# Side-chain swaps in a minibinder against a cyclophilin-like protein

The target was the cyclophilin-like domain-containing protein of Thalassospira marina.

Target sequence: MGATVMKVSLLFDDDSVQFALPDNPTARDLLALVPFDVHITDFGQREAIGFLPRPLAVSGPLTKDLSIGDLAYFPKGPYLSVFHNDQRPIIPTSGAIIVGRAICGLKNLAFYDGVSATMMPAVISPKQPSNHRPFAEAV

Starting binder sequence: MLEKMSKKVKEEAVKLFEAYFDSGKENKKEFEKKIVKFFEENGLDSVDMVEVYIYAKYLRYLRKLLQ

The predicted pose of the binder on its target:
Amino acid sequence: MGATVMKVSLLFDDDSVQFALPDNPTARDLLALVPFDVHITDFGQREAIGFLPRPLAVSGPLTKDLSIGDLAYFPKGPYLSVFHNDQRPIIPTSGAIIVGRAICGLKNLAFYDGVSATMMPAVISPKQPSNHRPFAEAV
Amino acid sequence: MLEKMSKKVKEEAVKLFEAYFDSGKENKKEFEKKIVKFFEENGLDSVDMVEVYIYAKYLRYLRKLLQ
């Protein structure tokens, strides 16, 4: 019965990247959208980009403070982005919502460009109402 | 969606990315500077750049299929 961390996996043919999701409305909407197929495109050998089939619920202010390993949602796309290199965006961004944090497999993103992948629930413990736990940000 | 960007600006951006893709390693940074300047001068942000970049890659892929 202990704390349950919301997780999703981005699945390629032979590899995966797993993310822990914070408990915010946008991340919860991402979890409600999985599973879905997504075309993964590399941008500048710095970040993996995947456009979503629909916009996600937007919660709170956007942040420009993005780091390697963050799963970022850009409402204007709408798309998800994962930085897998130590470089920042080439041009200033208007901001994103952090909807996840890579916990394993991040380096795999360096090898995929122009491929189809699937975002899946990584671990769905018996659906535990996250409304009783503030611990959703933990890995 | 590229429709929020004027057609003229979009076409110019695509041409810049085509030159970038065609350039050798030694010229990549020079082209990146030109591209960044173009987007800044037109009031465009990183999301706009990502959208055009992906579109330009797709057009380039299609041209290779037609060879």

Nothing was measured at the bench: all structures and binding effects below are computed predictions.

## Glutamate 51 to methionine

Swapping glutamate 51 to methionine in the binder's third helix increased its predicted affinity over the starting design. The glutamate had rested against target Phe51; methionine kept that contact and also reached target Gly77. A flexible, nonpolar side chain probably suited the aromatic ring better than a carboxylate did. Binder Met1 and Asp45 also gained contacts with target Lys76 and Ser94, respectively. This design became the reference, the basis for further swaps and comparisons.

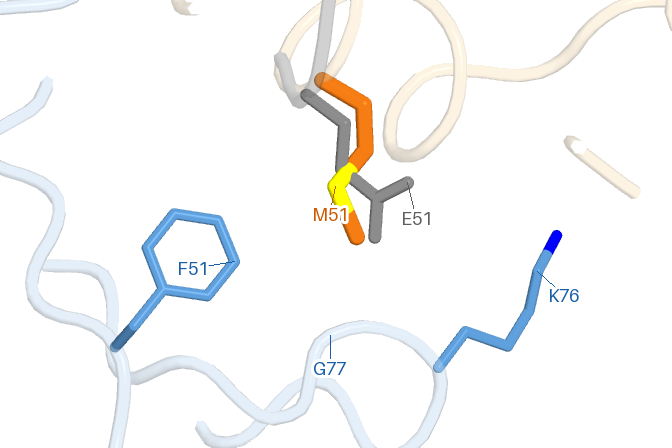
Glutamate 51 to methionine, with the old side chain in gray, the new one in orange, and target Phe51, Lys76 and Gly77 in blue. The close-ups each come from a single predicted structure, whose polar contacts are dashed; the description keeps to bonds found in a majority of the models.

## Glutamate 32 to lysine and aspartate 45 to alanine

The predicted effect of swapping glutamate 32 to lysine and aspartate 45 to alanine was to weaken binding greatly. Binder Glu32, in the second helix, had formed a salt bridge with target Arg46. Binder Asp45, in a loop, had formed another with target Lys76 and touched target Ser94. The variant could not be placed on the target with confidence. Removing both acidic partners was a plausible cause, although their shares could not be separated. The reference was retained.

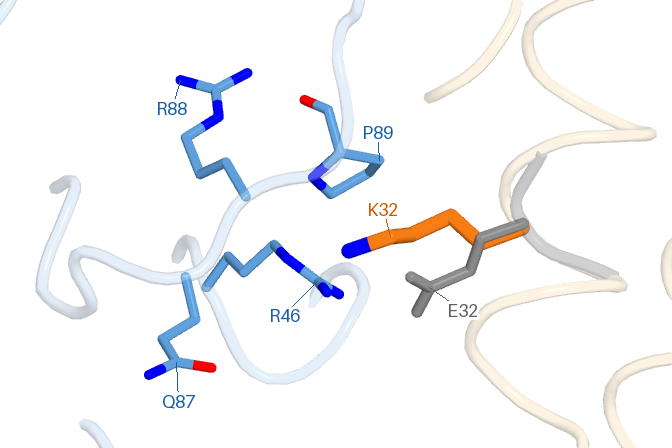
Glutamate 32 to lysine, with the variant overlaid on the earlier pose near target Arg46, Gln87, Arg88 and Pro89.

## Glutamate 32 to phenylalanine and serine 46 to asparagine

Given the swaps of glutamate 32 to phenylalanine and serine 46 to asparagine, predicted binding rose. Binder Phe32 gave up the salt bridge and lay against target Phe43, Gly44, Arg46 and Ile90, suggesting that a ring covering this patch could replace the charge pair. In the third helix, binder Asn46 kept serine's packing against target Ile91 and Thr93 and its backbone-to-backbone hydrogen bond with Pro92. It exchanged side-chain hydrogen bonds to the target backbone at Pro92 and Ser94 for one to Thr93.

Binder Tyr53 also settled against target Asp42 and moved its hydrogen bond from the Gly44 backbone to that of Asp42, which binder Lys57 released. Neither swap could be credited alone, and both entered the new reference.

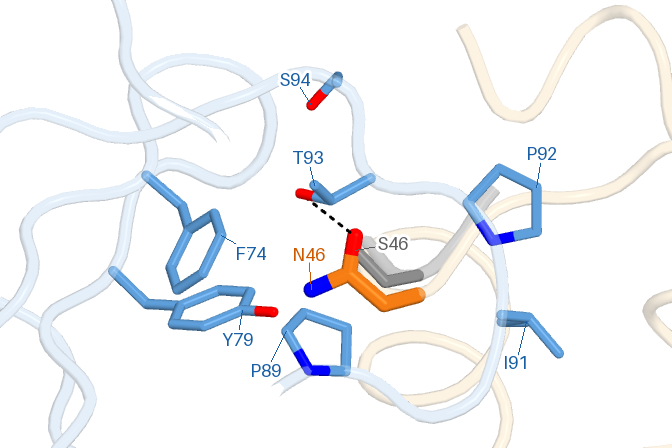
Serine 46 to asparagine, among target residues including Tyr79, Ile91, Pro92, Thr93 and Ser94.

## Tyrosine 20 to glutamine and tyrosine 53 to leucine

The design combining tyrosine 20 to glutamine with tyrosine 53 to leucine was expected to bind far less tightly than the reference. Binder Tyr20, in the first helix, had only grazed target Gly44, and glutamine made no lasting contact. Binder Leu53 still met target Phe43 but, lacking tyrosine's ring and hydroxyl, lost both the packing and the hydrogen bond at target Asp42.

Binder Val47 and Val50 also lost target Phe74 and Phe43, respectively. New contacts, including a hydrogen bond from binder Asn46 to target Tyr79, apparently did not compensate. Both swaps were dropped.

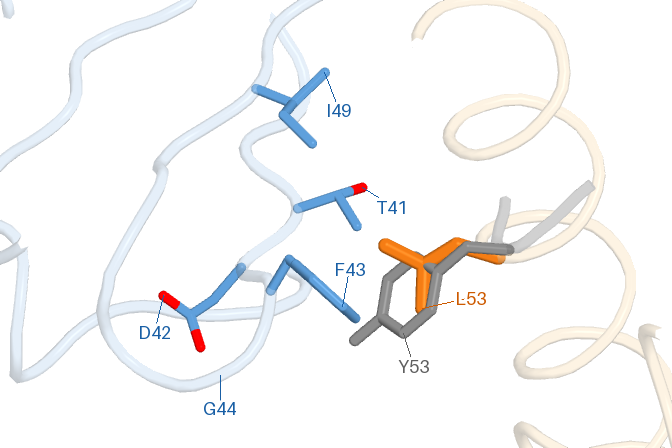
Tyrosine 53 to leucine, beside target Thr41, Asp42, Phe43, Gly44 and Ile49.

## Leucine 2 to isoleucine and lysine 29 to glutamate

Introducing leucine 2 to isoleucine and lysine 29 to glutamate increased the binder's computed affinity. Near the binder's N-terminus, Leu2 had brushed target Lys76, whereas isoleucine had no persistent partner. Position 29, in the second helix, had none before or after, and binder Ile54 lost its contact with target Thr41. The contacts therefore did not explain the gain. This design became the reference.

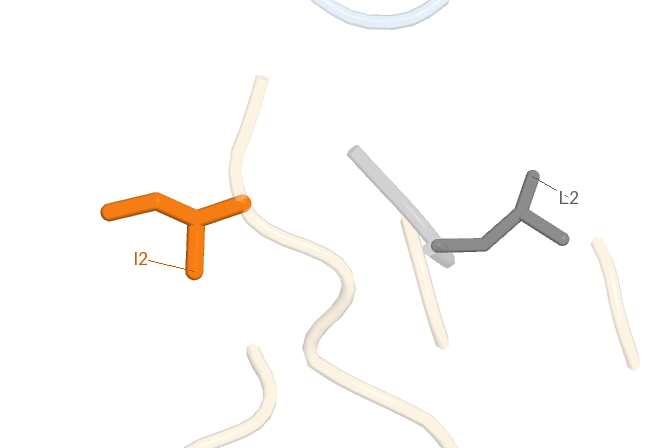
Leucine 2 to isoleucine, with the old binder overlaid on the new pose and no target residue close enough to draw.

## Valine 36 to arginine and valine 50 to aspartate

What valine 36 to arginine and valine 50 to aspartate did to modelled binding was weaken it sharply. From the binder's second helix, Val36 had rested on target Pro89 and Ile91; from its third, Val50 had sat among target Phe43, Ile49 and Tyr79. No reliable binding arrangement emerged for the variant. Both swaps put charges at largely nonpolar patches, where shedding water would probably be costly. Neither was kept.

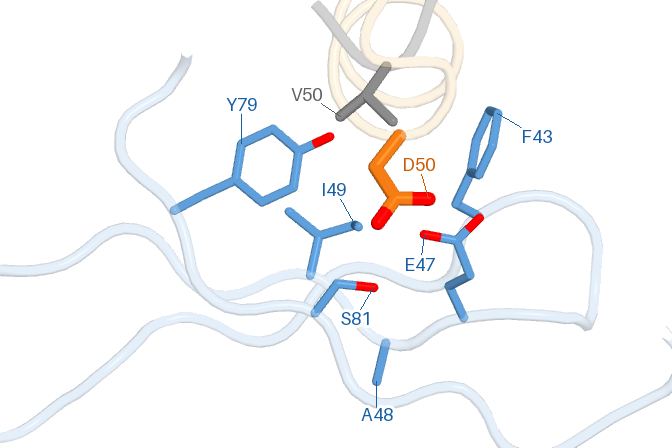
Valine 50 to aspartate, with the variant overlaid on the earlier pose near target residues including Phe43, Glu47, Ile49 and Tyr79.

## Lysine 4 to glutamine and alanine 19 to glutamate

With lysine 4 changed to glutamine and alanine 19 to glutamate, predicted binding dropped. These positions, in the binder's opening loop and first helix, had no stable contact with the target in either design. Elsewhere, binder Phe32 lost target Pro89 and Ile91, both of which it touched in the current reference, and binder Val36 lost Pro89. Any effect on this target loop was presumably indirect. The reference stood.

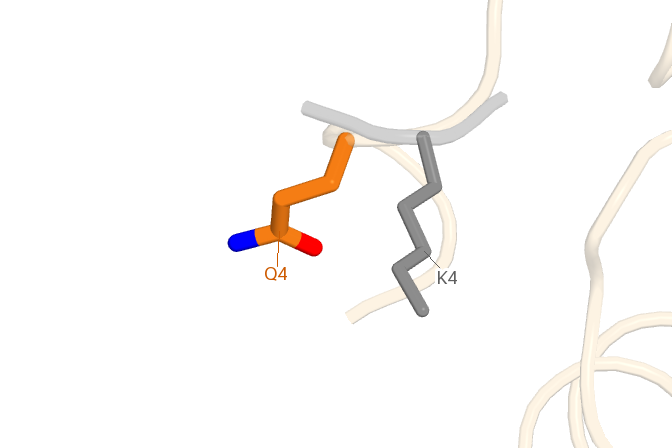
Lysine 4 to glutamine, with the old binder overlaid on the new pose and no target residue within drawing range.

## Valine 9 to threonine and lysine 15 to glutamate

The design carrying valine 9 to threonine and lysine 15 to glutamate was predicted to bind about as tightly as the reference. One swap added a hydroxyl to the binder's first helix and the other reversed a charge there. Neither position engaged the target before or after, which was consistent with the level result. The swaps were not carried forward.

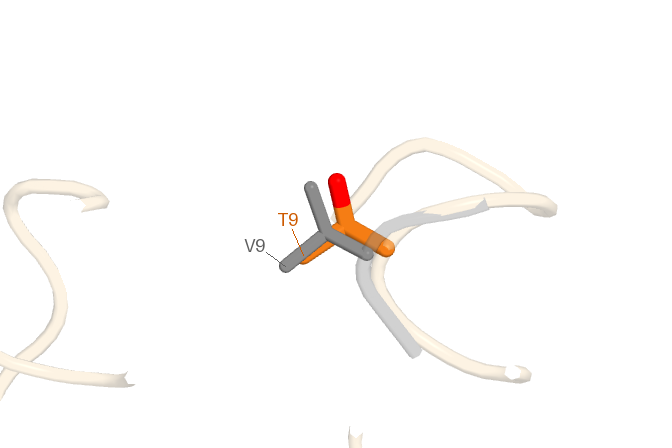
Valine 9 to threonine, with no target residue near enough to show.

## Tyrosine 55 to arginine

Swapping tyrosine 55 to arginine decreased the binder's predicted affinity. Although this position lay in the third helix, which supplied much of the interface, neither side chain held a contact with the target. Binder Asp45 lost a hydrogen bond to target Ser94, but the contacts did not reveal how exchanging a ring for a positive charge led to this. The reference was unchanged.

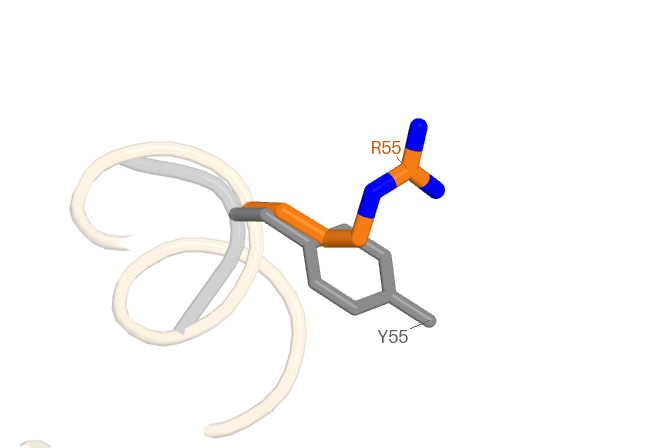
Tyrosine 55 to arginine, with no target residue close enough to draw.

## Lysine 10 to leucine

The computed effect of swapping lysine 10 to leucine was to weaken binding. Neither the charged nor the nonpolar side chain engaged the target from this site in the binder's first helix. The only contact change, binder Met1 coming to rest against target Lys76, did not account for the decline. Lysine was retained.

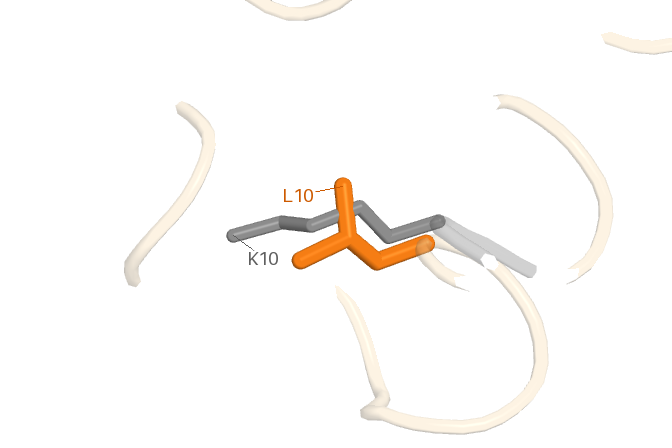
Lysine 10 to leucine, with no target residue within drawing range.

## Valine 47 to isoleucine and methionine 49 to tryptophan

Given valine 47 to isoleucine and methionine 49 to tryptophan, predicted binding fell steeply. In the binder's third helix, Val47 had fitted against target Phe74, Lys76 and Tyr79, and Met49 against target Phe43 and Ile91. The variant's position on the target was uncertain. Both replacements were hydrophobic but larger, so crowding at one or both sites was a reasonable inference. The pair was discarded.

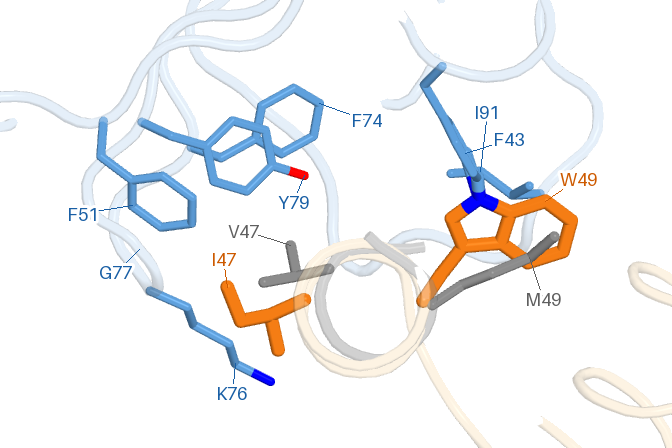
Valine 47 to isoleucine and methionine 49 to tryptophan, among target residues including Phe43, Phe74, Lys76, Tyr79 and Ile91.

## Phenylalanine 32 to tyrosine and lysine 57 to glutamate

Taken together, phenylalanine 32 to tyrosine and lysine 57 to glutamate gave a design expected to bind much less tightly than the reference. Binder Tyr32 kept target Phe43 and Gly44 but lost Arg46, Pro89 and Ile91, perhaps because its hydroxyl displaced the ring. Binder Lys33 and Val36 also lost target Pro89.

In the third helix, binder Lys57 had leaned on target Thr41 and formed a salt bridge with target Asp113. Glutamate hydrogen-bonded to Thr41 but put a negative charge beside Asp113, probably turning attraction into repulsion. New contacts, including a salt bridge from binder Lys25 to target Asp113, apparently fell short of offsetting these changes. Neither swap was adopted.

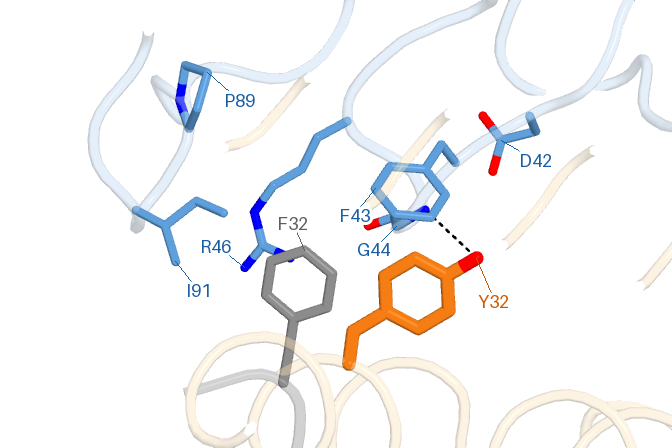
Phenylalanine 32 to tyrosine, beside target Asp42, Phe43, Gly44, Arg46, Pro89 and Ile91.

## Glutamate 11 to lysine

Changing glutamate 11 to lysine decreased the binder's modelled affinity. This charge reversal in the first helix involved no sustained contact with the target in either form. Binder Val36 lost its packing against target Pro89, although its link to the swap was unclear. The reference was kept.

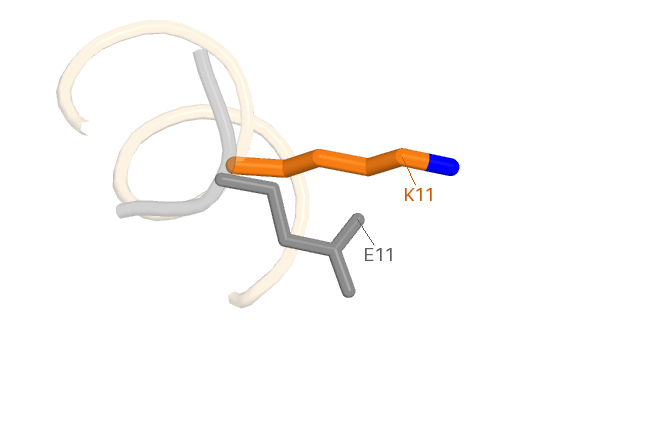
Glutamate 11 to lysine, with no target residue near enough to show.

## Valine 36 to glutamine and lysine 57 to arginine

What valine 36 to glutamine and lysine 57 to arginine did to predicted binding was weaken it substantially. Whereas binder Val36 had covered target Pro89 and Ile91, the polar glutamine only skimmed Ile91. Binder Phe32 also lost target Arg46, Pro89 and Ile91. Binder Arg57 preserved the salt bridge with target Asp113 but left target Thr41, which binder Ile54 now touched.

Poorer nonpolar packing along the binder's second helix was a plausible explanation, though a cost from arginine could not be excluded. Both swaps were set aside.

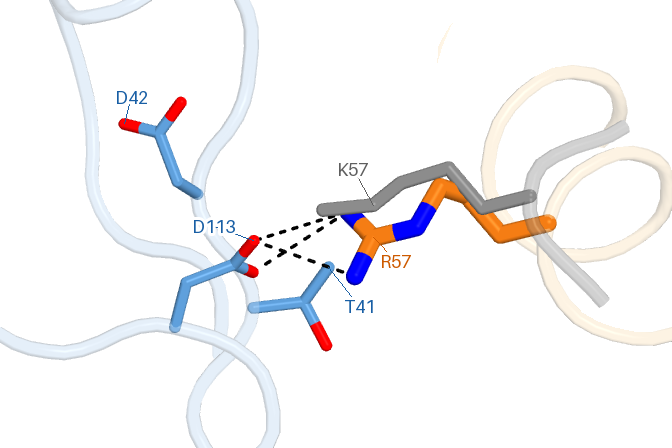
Lysine 57 to arginine, beside target Thr41, Asp42 and Asp113.

## Serine 6 to aspartate and valine 47 to leucine

With serine 6 changed to aspartate and valine 47 to leucine, computed binding dropped sharply. Position 6, in the binder's opening loop, had no lasting target partner in either design. Binder Leu47 kept target Lys76 and Tyr79 but traded Phe74 for Phe51 and Gly77.

Binder Asn46 gained contacts with target Phe74 and Tyr79, and binder Glu29 paired with target Arg46. However, binder Phe32 lost target Ile91, and binder Lys33 and Val36 lost target Pro89. The longer leucine may have shifted the binder away from this loop, but it was not tested alone. The reference stood.

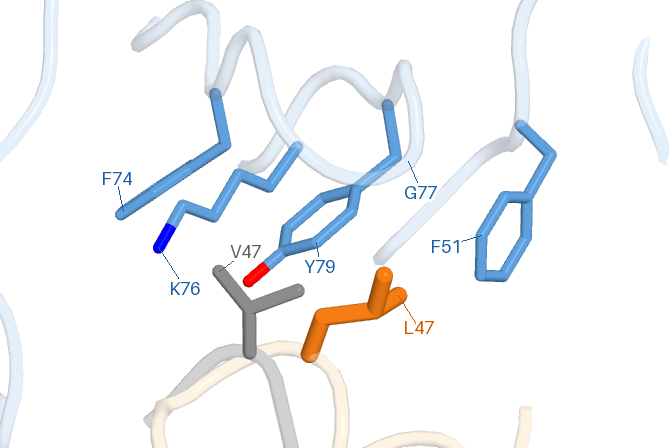
Valine 47 to leucine, beside target Phe51, Phe74, Lys76, Gly77 and Tyr79.

## Valine 47 to isoleucine

Taken alone, valine 47 to isoleucine gave a design predicted to bind less tightly than the reference. Isoleucine touched the same target residues as valine: Phe74, Lys76 and Tyr79. Nearby, however, binder Asp45 lost its hydrogen bond to target Ser94, and binder Asp48 lost its salt bridge with target Lys76. Even one extra carbon may have disturbed these polar contacts. The decline was smaller than when methionine 49 to tryptophan accompanied this swap, suggesting that tryptophan had added a cost. Valine was retained.

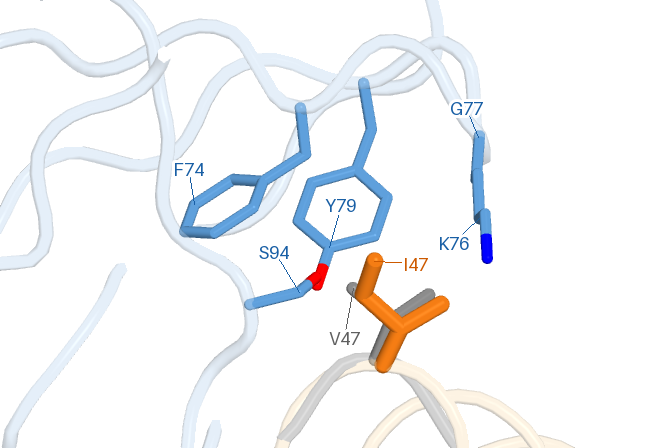
Valine 47 to isoleucine, beside target Phe74, Lys76, Gly77, Tyr79 and Ser94.

## The final design and the target's preferences

The best design carried leucine 2 to isoleucine, lysine 29 to glutamate, glutamate 32 to phenylalanine, serine 46 to asparagine and glutamate 51 to methionine. It was predicted to bind far better than the starting design, and its interface was modelled with confidence.

Final binder sequence: MIEKMSKKVKEEAVKLFEAYFDSGKENKEEFFKKIVKFFEENGLDNVDMVMVYIYAKYLRYLRKLLQ

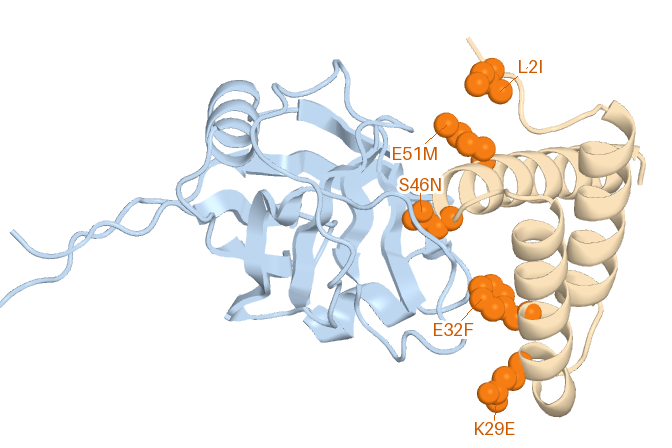
The whole final complex, with the target in pale blue, the binder in pale orange and the side chains that differ from the start as orange spheres.

The predictions favored a closely fitted nonpolar face on the binder's third helix. Binder Val47, Met49, Val50, Met51 and Ile54 together covered a largely aromatic target surface that included Phe43, Ile49, Phe51, Phe74 and Tyr79. On the binder's second helix, they favored phenylalanine at 32, spanning target Phe43 and the loop bearing Pro89 and Ile91, and a compact valine at 36 against that same loop.

Around this core, the favored polar residues matched their partners. Binder Asp45 and Asp48 faced target Lys76, binder Lys57 faced target Asp113, and binder Asn46 and Tyr53 hydrogen-bonded to target Thr93 and the Asp42 backbone, respectively.

The predictions disfavored designs with extra bulk at binder positions 47 or 49, polar or charged residues at 36 or 50, lysine or tyrosine at 32, alanine at 45, leucine at 53, or an acid at 57. Most of these preferences came from paired swaps; among the interface positions, only 47 and 51 were tested singly. Swaps outside the interface also moved predicted binding in both directions, so those positions could not be assumed neutral.